# Antibody recognition of a STAS/SEC14 domain surface

The binder covered a surface formed by an N-terminal strand, a neighbouring helix and the loops that followed them, where acidic side chains lay among aromatic and aliphatic ones. The target was a STAS/SEC14 domain-containing protein from Flavobacteriaceae, and the binder was an antibody Fv. All structures and binding effects were computed rather than measured.

Target sequence: MRDKLTFEFGEVSIFENYIIVVMNEGIIVEPKYNDDLIEMRDTYFYDRPFGYISHRKNSYSVDPKIYFETSKIFNLVAFAIVSVNEINIDNSNLEQKFLKQPIKKFTSLPEAVEWIESLV

Starting design: VH: EVQLVQSGAEVKKPGASVKVSCKASGYLITRSTIHWVRQAPGQGLEWIGGINVYKRKTYYRRKFQGRVTMTADTSTSTVYMELSSLRSEDTAVYYCARWPKKFRSLKDQKDYWGQGTLVTVSS VL: DVQVTQSPSSLSASVGDRVTITCRSSQSLLDDRGRNYLSWYLHKPGKAPQLLIYDASRRESGVPDRFSGSGSGTDFTLTISSLQPEDFATYYCLQDNIDSATFGQGTKVEIK

Predicted complex (target, then binder):
Amino acid sequence: MRDKLTFEFGEVSIFENYIIVVMNEGIIVEPKYNDDLIEMRDTYFYDRPFGYISHRKNSYSVDPKIYFETSKIFNLVAFAIVSVNEINIDNSNLEQKFLKQPIKKFTSLPEAVEWIESLV
Amino acid sequence: EVQLVQSGAEVKKPGASVKVSCKASGYLITRSTIHWVRQAPGQGLEWIGGINVYKRKTYYRRKFQGRVTMTADTSTSTVYMELSSLRSEDTAVYYCARWPKKFRSLKDQKDYWGQGTLVTVSS
Amino acid sequence: DVQVTQSPSSLSASVGDRVTITCRSSQSLLDDRGRNYLSWYLHKPGKAPQLLIYDASRRESGVPDRFSGSGSGTDFTLTISSLQPEDFATYYCLQDNIDSATFGQGTKVEIK
């Protein structure tokens, strides 16, 4: 782990080729939070490929419009969802229309990391 | 904990060069810009330049262009500032620093400064 | 290079006084996402500079509430609402955009 940042929406752990995001309980993830994701790209990755791992330890909502802004991040290559405590977060097939990058669900953080590392 | 530790004080003659080191502990320098700032006796703080290792870019204040070189050794997490053609007005305390990240939603920001390195240029 | 100019260059004040320091930039420091690349620092002899305010108005962790920053674009203000004995120091604004940084000339706050 190269850095760990505490945001109003949750915690972000920075690794060599990916980030792990843990959202706070009850947060509504809004498109404006992409400003911070872009700044993370500029600070830690610049033009290198990286992956995003959503580690869903808490219950929260996502405004699917955020995926339009996320899809514009040219070096974000994959989006992984990890949930071990959720029965079914959602079937993201419709939401995947907004995000150009692959989205894949996992029940295991190590498996998500392995998948992300294969794409970077 | 992030910490910036600088090399010790130096005494140089006019016309010589000095190379000050800044070792970062607790994180890798490849992901951040390290800045160099000096303060001469009786003067204000003066930005010299910065090095961004992951962008492979250096930024020098125009005043120092041609006399300053900033480099990094990622294997030791150390950045260097070398100032050549020293003059008596280059006598100062030299600091390395990592300034706050510009995240809009960040709860807390921290900057990090080295302890300073006194460089004395005298005949 | 971006120029930043502080005013005043020095001032004398008593404990409990309200102190206002201004900083003017030759270029707008406001980006298209609403951030101002302007910070305020406190500096005492023999110590490293101490960050007080970043992003023009955001107080650094552990900085007392008496310190506040305001302004946007080219004109910025640091206010100390009630000066304390530990606040006698030199204050600097710093612009820090992507390619450069510039300190103001400094404002020395001295005991009256």

The prefixes H: and L: mark the binder's heavy and light chains, each numbered sequentially rather than by an antibody scheme. Unprefixed residues belong to the target.

## 1. S to W at position H:105

In CDR-H3, H:S105 paired its backbone with that of E8, touched F9, and hydrogen-bonded to D36 through both backbone and side chain. Its replacement by tryptophan was predicted to be strongly deleterious, and the starting design was kept. No reliable bound structure emerged, so the cause was uncertain, although the indole could not have reproduced the hydroxyl's bonding geometry.

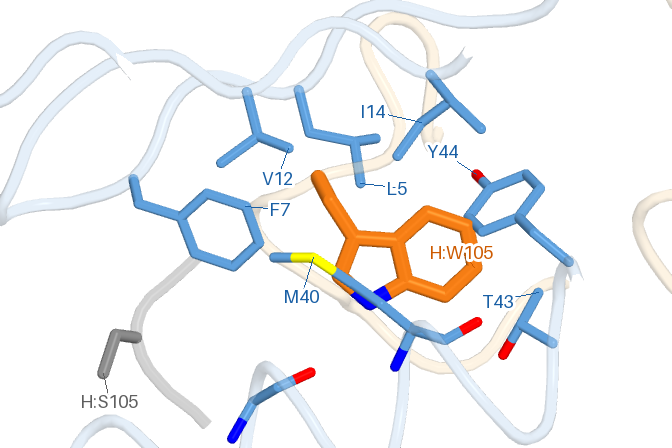
S (gray) to W (orange) at position H:105, overlaid on the earlier pose, with target residues including F7, D36 and M40 in blue. In every panel, a dashed line is a polar contact in that particular model; the description keeps to bonds found in a majority of the models.

## 2. Y to L at position H:54

The ring of H:Y54, in CDR-H2, rested against T43 and Y46. Leucine was predicted to be strongly deleterious in this design and was set aside. The binder could not be placed with confidence, leaving no contacts to explain the result.

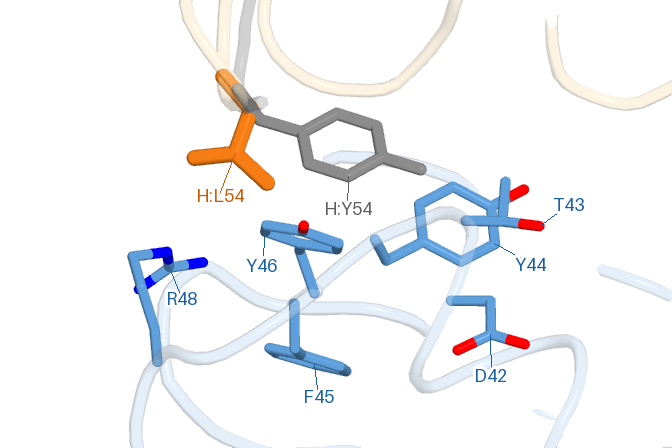
Y to L at position H:54, overlaid on the earlier pose near T43, Y44 and Y46.

## 3. L to G at position H:106

H:L106 lay against L5 and F7 on the target strand. The prediction for glycine was strongly deleterious, so leucine stayed. Although the complex was too uncertain to interpret, removing the side chain probably sacrificed hydrophobic packing and loosened CDR-H3.

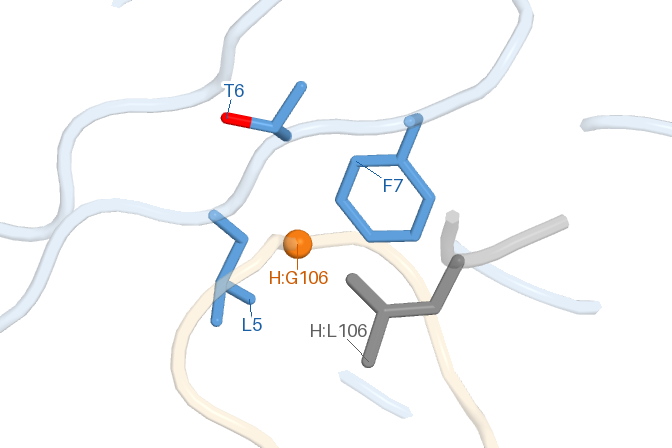
L to G at position H:106, superimposed on the earlier pose beside L5, T6 and F7.

## 4. R to F at position H:31

In CDR-H1, H:R31 touched R2 and Y44, holding its positive charge close to those of R2 and R48. Phenylalanine was predicted to be beneficial, and this became the best design so far. The ring kept contact with R2 and Y44, probably supplying aromatic packing without the charge repulsion. Elsewhere, the salt bridge between L:R35 and E39 was lost.

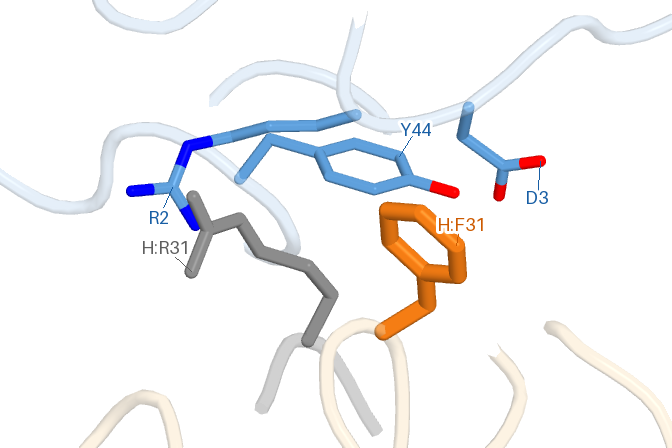
R to F at position H:31 near R2, D3 and Y44, with the old binder overlaid on the new pose.

## 5. F to L at position H:103

H:F103 spanned strand and helix, contacting L5 and F7 on one side and D36, E39 and M40 on the other. Leucine, predicted to be deleterious, was not adopted. It still reached F7, D36 and E39 but missed L5 and M40, suggesting that it filled the site less completely. The salt bridge from H:K101 to D3 and a hydrogen bond from H:S105 to E8 also disappeared, although L:R35 regained E39.

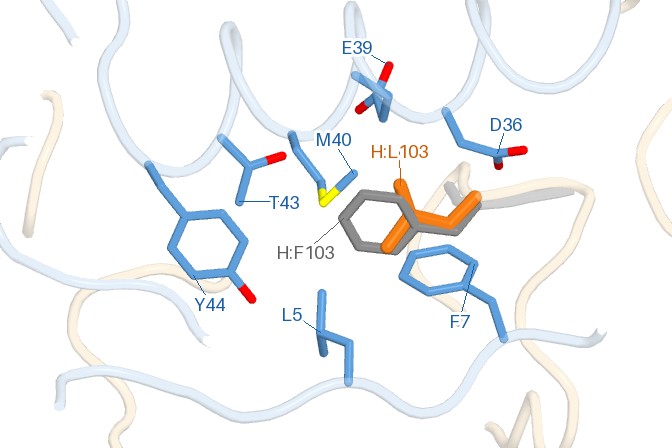
F to L at position H:103, among L5, F7, D36, E39 and M40.

## 6. S to W at position H:105

With H:F31 in place, H:S105 hydrogen-bonded to E8 and D36 and lay against E8, F9 and Y33. Here tryptophan was predicted to be beneficial, and it was carried forward. It preserved the backbone bonds to E8 and D36, spread over F9, K32, Y33 and D36, and hydrogen-bonded to the backbone of K32. H:L106 also reached T6, and the bridge from L:R35 to E39 returned.

The broader packing probably accounted for the gain. Since this design differed from design 1 only at H:31, the value of the indole apparently depended on that other part of the interface.

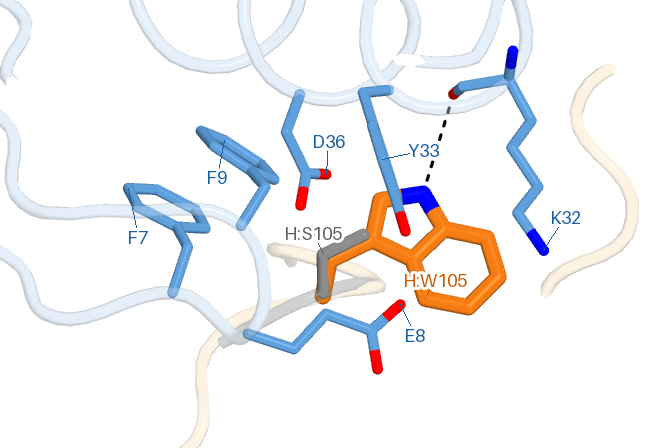
S to W at position H:105, beside E8, F9, K32, Y33 and D36.

## 7. F to H at position H:103

H:F103 still sat among L5, F7, D36, E39 and M40. Histidine was predicted to be strongly deleterious, leaving design 6 as the best design so far. No dependable binding mode was found, but the smaller, more polar ring may have been a poor partner for the hydrophobic side chains there.

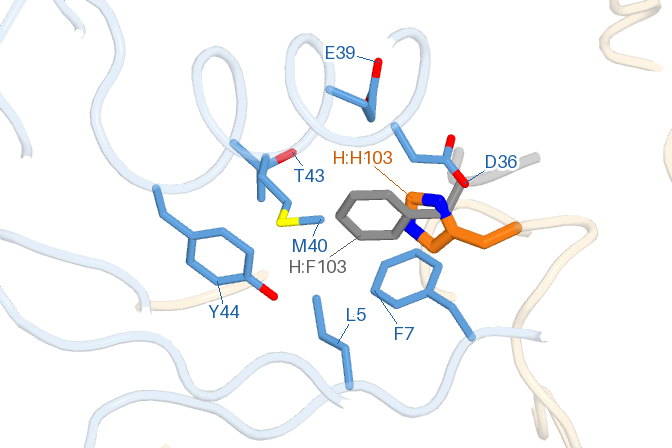
F to H at position H:103, overlaid on the earlier pose near L5, F7 and M40.

## 8. W to G at position H:105

H:W105 covered F9, K32, Y33 and D36. Reducing it to glycine had a strongly deleterious predicted effect, and tryptophan was retained. The backbone bonds to E8 and D36 survived, but the side-chain contacts vanished, as did the contact of H:L106 with T6 and a salt bridge from L:R33 to D42. Backbone pairing alone thus seemed insufficient.

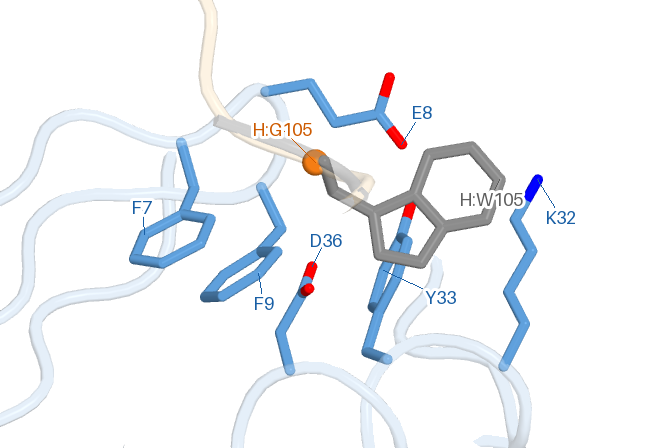
W to G at position H:105, with E8, F9, K32, Y33 and D36.

## 9. F to R at position H:103

The neighbours of H:F103 included acidic D36 and E39 as well as nonpolar L5, F7 and M40. Arginine was predicted to be severely deleterious and was discarded. The design yielded no trustworthy complex. Burying a charge among the nonpolar residues plausibly cost more than the nearby acids could repay.

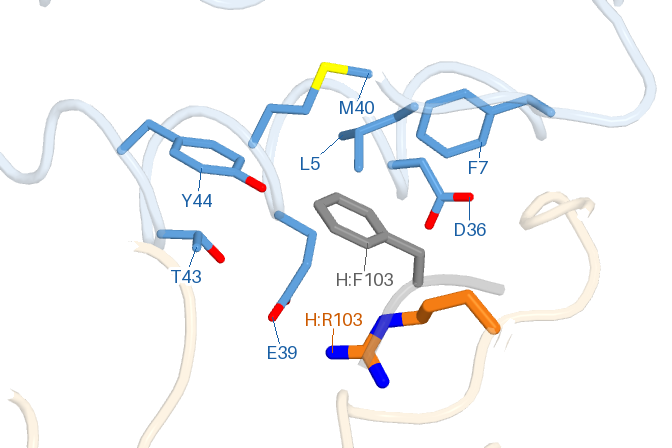
F to R at position H:103, superimposed on the earlier pose near F7, D36, E39 and M40.

## 10. L to M at position H:106

H:L106 contacted L5, T6 and F7. For methionine, the predicted effect was strongly deleterious, and design 6 stood. The new side chain kept L5 and F7 but lost T6. H:Y54 lost a hydrogen bond to the Y44 backbone and L:R33 its bridge to D42, while H:L28 reached R2 and H:Y54 touched R48. Branched leucine may have fitted the strand better, though these shifts did not fully explain so large an effect.

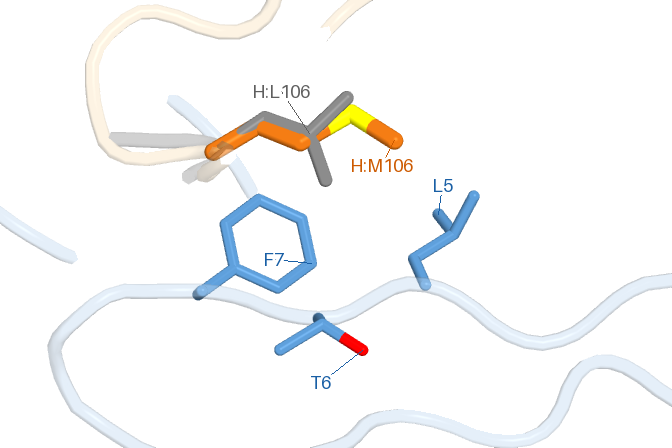
L to M at position H:106, against L5, T6 and F7.

## 11. K to Y at position H:101

H:K101, in CDR-H3, formed a salt bridge with D3 and touched L5. Tyrosine was predicted to be beneficial and joined H:F31 and H:W105 in the best design so far. It hydrogen-bonded to D3 and lay against both L5 and T43, while H:L28 gained contact with R2. The added packing may have outweighed the loss of the ion pair.

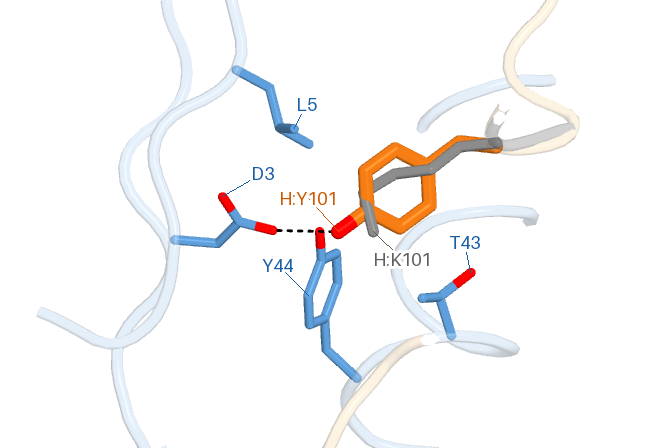
K to Y at position H:101, near D3, L5, T43 and Y44.

## 12. F to L at position H:103

Now flanked by H:Y101 and H:W105, H:F103 touched L5, F7, D36, E39 and M40. In this setting leucine was predicted to be neutral, and phenylalanine remained. Leucine lost L5 but, unlike in design 5, held on to M40, which may explain why it was tolerated. Elsewhere, H:Y101 gained a hydrogen bond to Y44, and H:L28 left R2.

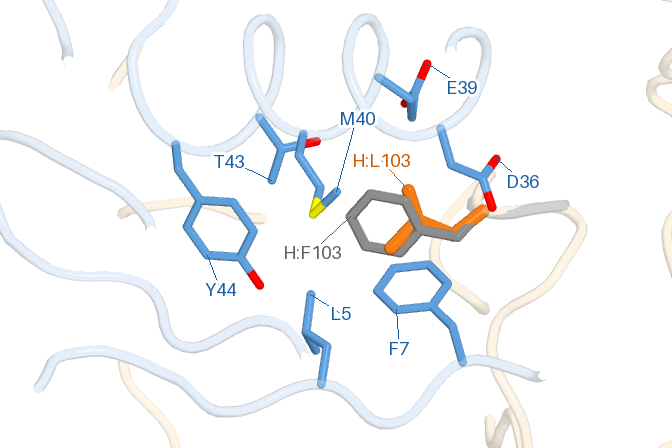
F to L at position H:103, with L5, F7, M40 and Y44.

## 13. Y to F at position H:101

H:Y101 hydrogen-bonded to D3 and contacted L5 and T43. Removing its hydroxyl was neutral in the prediction, so design 11 remained the best design so far. Phenylalanine touched only T43, which H:F31 now also reached, and H:L28 lost R2. The ring therefore appeared to matter more than the bond to D3.

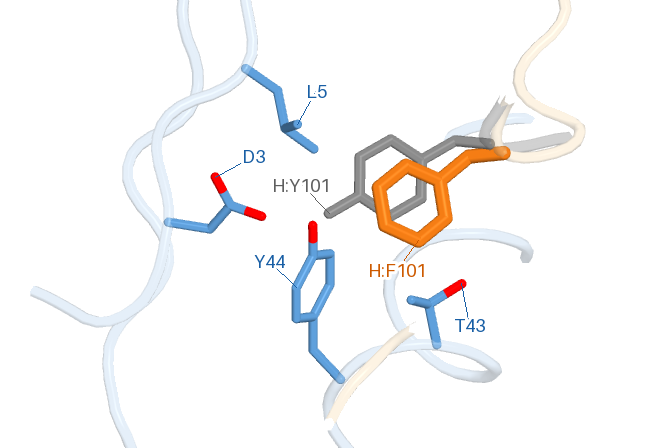
Y to F at position H:101, beside D3, L5 and T43.

## 14. F to D at position H:31

H:F31 rested on R2 and Y44. Aspartate was predicted to be strongly deleterious and was not kept. It formed a salt bridge with R2 but gave up Y44. H:Y101 lost its bond to D3 and touched E39, while L:R33 switched its salt bridge from E39 to D35. Complementary charge was apparently no substitute for aromatic packing here.

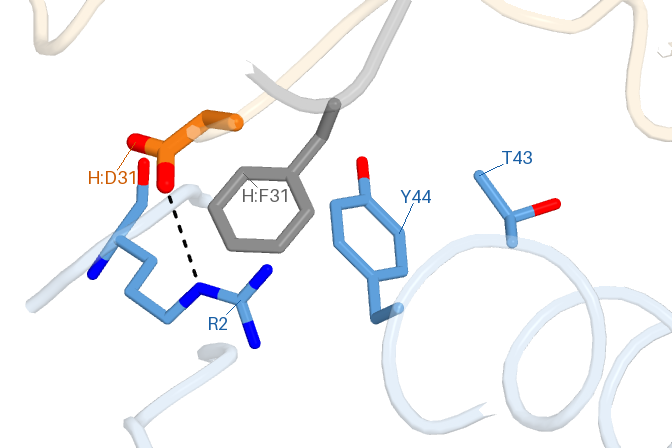
F to D at position H:31, near R2, T43 and Y44.

## 15. Y to L at position H:54

In the best design so far, H:Y54 lay against Y44 and F45 and hydrogen-bonded to their backbones and to R48. The replacement by leucine was predicted to be beneficial and was carried forward. Leucine contacted Y44, F45 and Y46. Beside it, H:K55 gained a salt bridge to D42 and contact with Y46, and H:R56 paired with D47, although H:Y101 lost its bond to D3.

The smaller side chain may have let CDR-H2 settle against these acids. Given design 2, the benefit seemed to require some or all of H:F31, H:Y101 and H:W105.

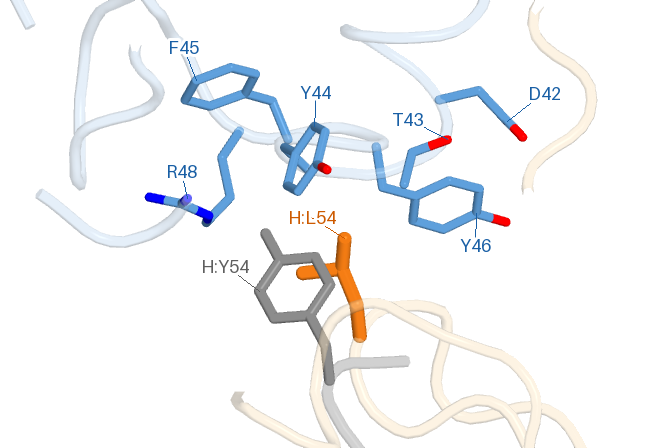
Y to L at position H:54, with D42, Y44, F45, Y46 and R48.

## 16. F to Y at position H:103

H:F103 remained lodged among L5, F7, D36, E39 and M40. Adding a hydroxyl was predicted to be strongly deleterious, so design 15 was retained. The binder's placement was unresolved, but the site may have lacked room or a hydrogen-bonding partner for a polar tip.

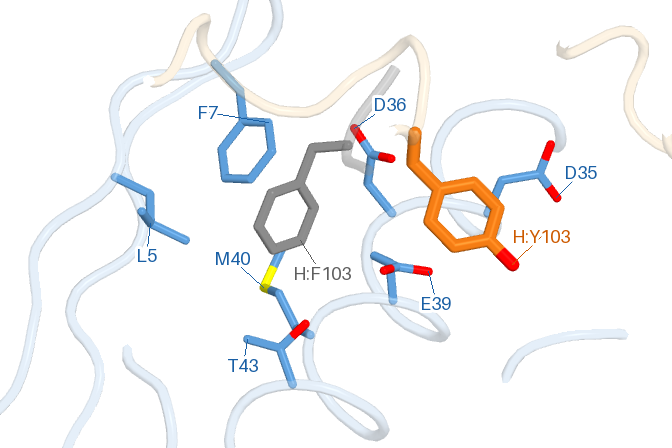
F to Y at position H:103, overlaid on the earlier pose near L5, F7, D36 and M40.

## 17. F to T at position H:31

The ring of H:F31 still met R2 and Y44. Threonine gave a strongly deleterious prediction and was not adopted. No reliable complex was obtained, but the short, polar side chain probably could not replace the ring's packing against Y44.

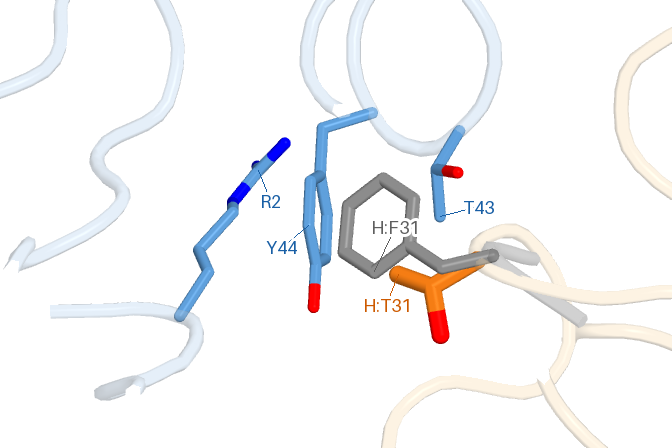
F to T at position H:31, superimposed on the earlier pose beside R2, T43 and Y44.

## The final design and the target's preferences

Design 15 was the best overall, with a confidently modelled interface and a far better predicted outcome than the start. It carried R to F at position H:31, Y to L at position H:54, K to Y at position H:101 and S to W at position H:105.

Final design: VH: EVQLVQSGAEVKKPGASVKVSCKASGYLITFSTIHWVRQAPGQGLEWIGGINVLKRKTYYRRKFQGRVTMTADTSTSTVYMELSSLRSEDTAVYYCARWPYKFRWLKDQKDYWGQGTLVTVSS VL: DVQVTQSPSSLSASVGDRVTITCRSSQSLLDDRGRNYLSWYLHKPGKAPQLLIYDASRRESGVPDRFSGSGSGTDFTLTISSLQPEDFATYYCLQDNIDSATFGQGTKVEIK

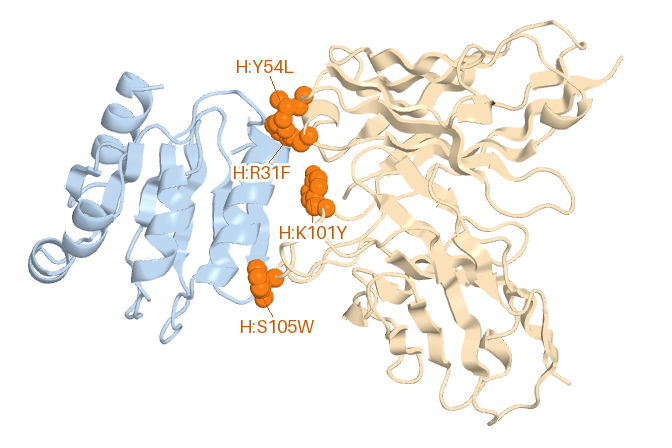
The final complex, with the target pale blue, the binder pale orange and the side chains that differ from the start as orange spheres.

The predictions favored an interface centred on CDR-H3, with H:105 and H:107 pairing their backbones with E8 and T6. They preferred leucine at H:106 against the strand and phenylalanine at H:103 between strand and helix, where leucine matched it only once H:Y101 and H:W105 were present. Either tyrosine or phenylalanine suited H:101, and phenylalanine suited H:31 beside R2 and Y44. Tryptophan at H:105 and leucine at H:54 were favored only after replacements elsewhere. Around this core, the basic residues H:K55, H:R56, H:R104 and L:R35 met D42, D47, D35 and E39, respectively, although none was varied.

The predictions disfavored polar or charged side chains at H:31 and H:103, even near an opposite charge, along with glycine at H:105 or H:106 and methionine at H:106.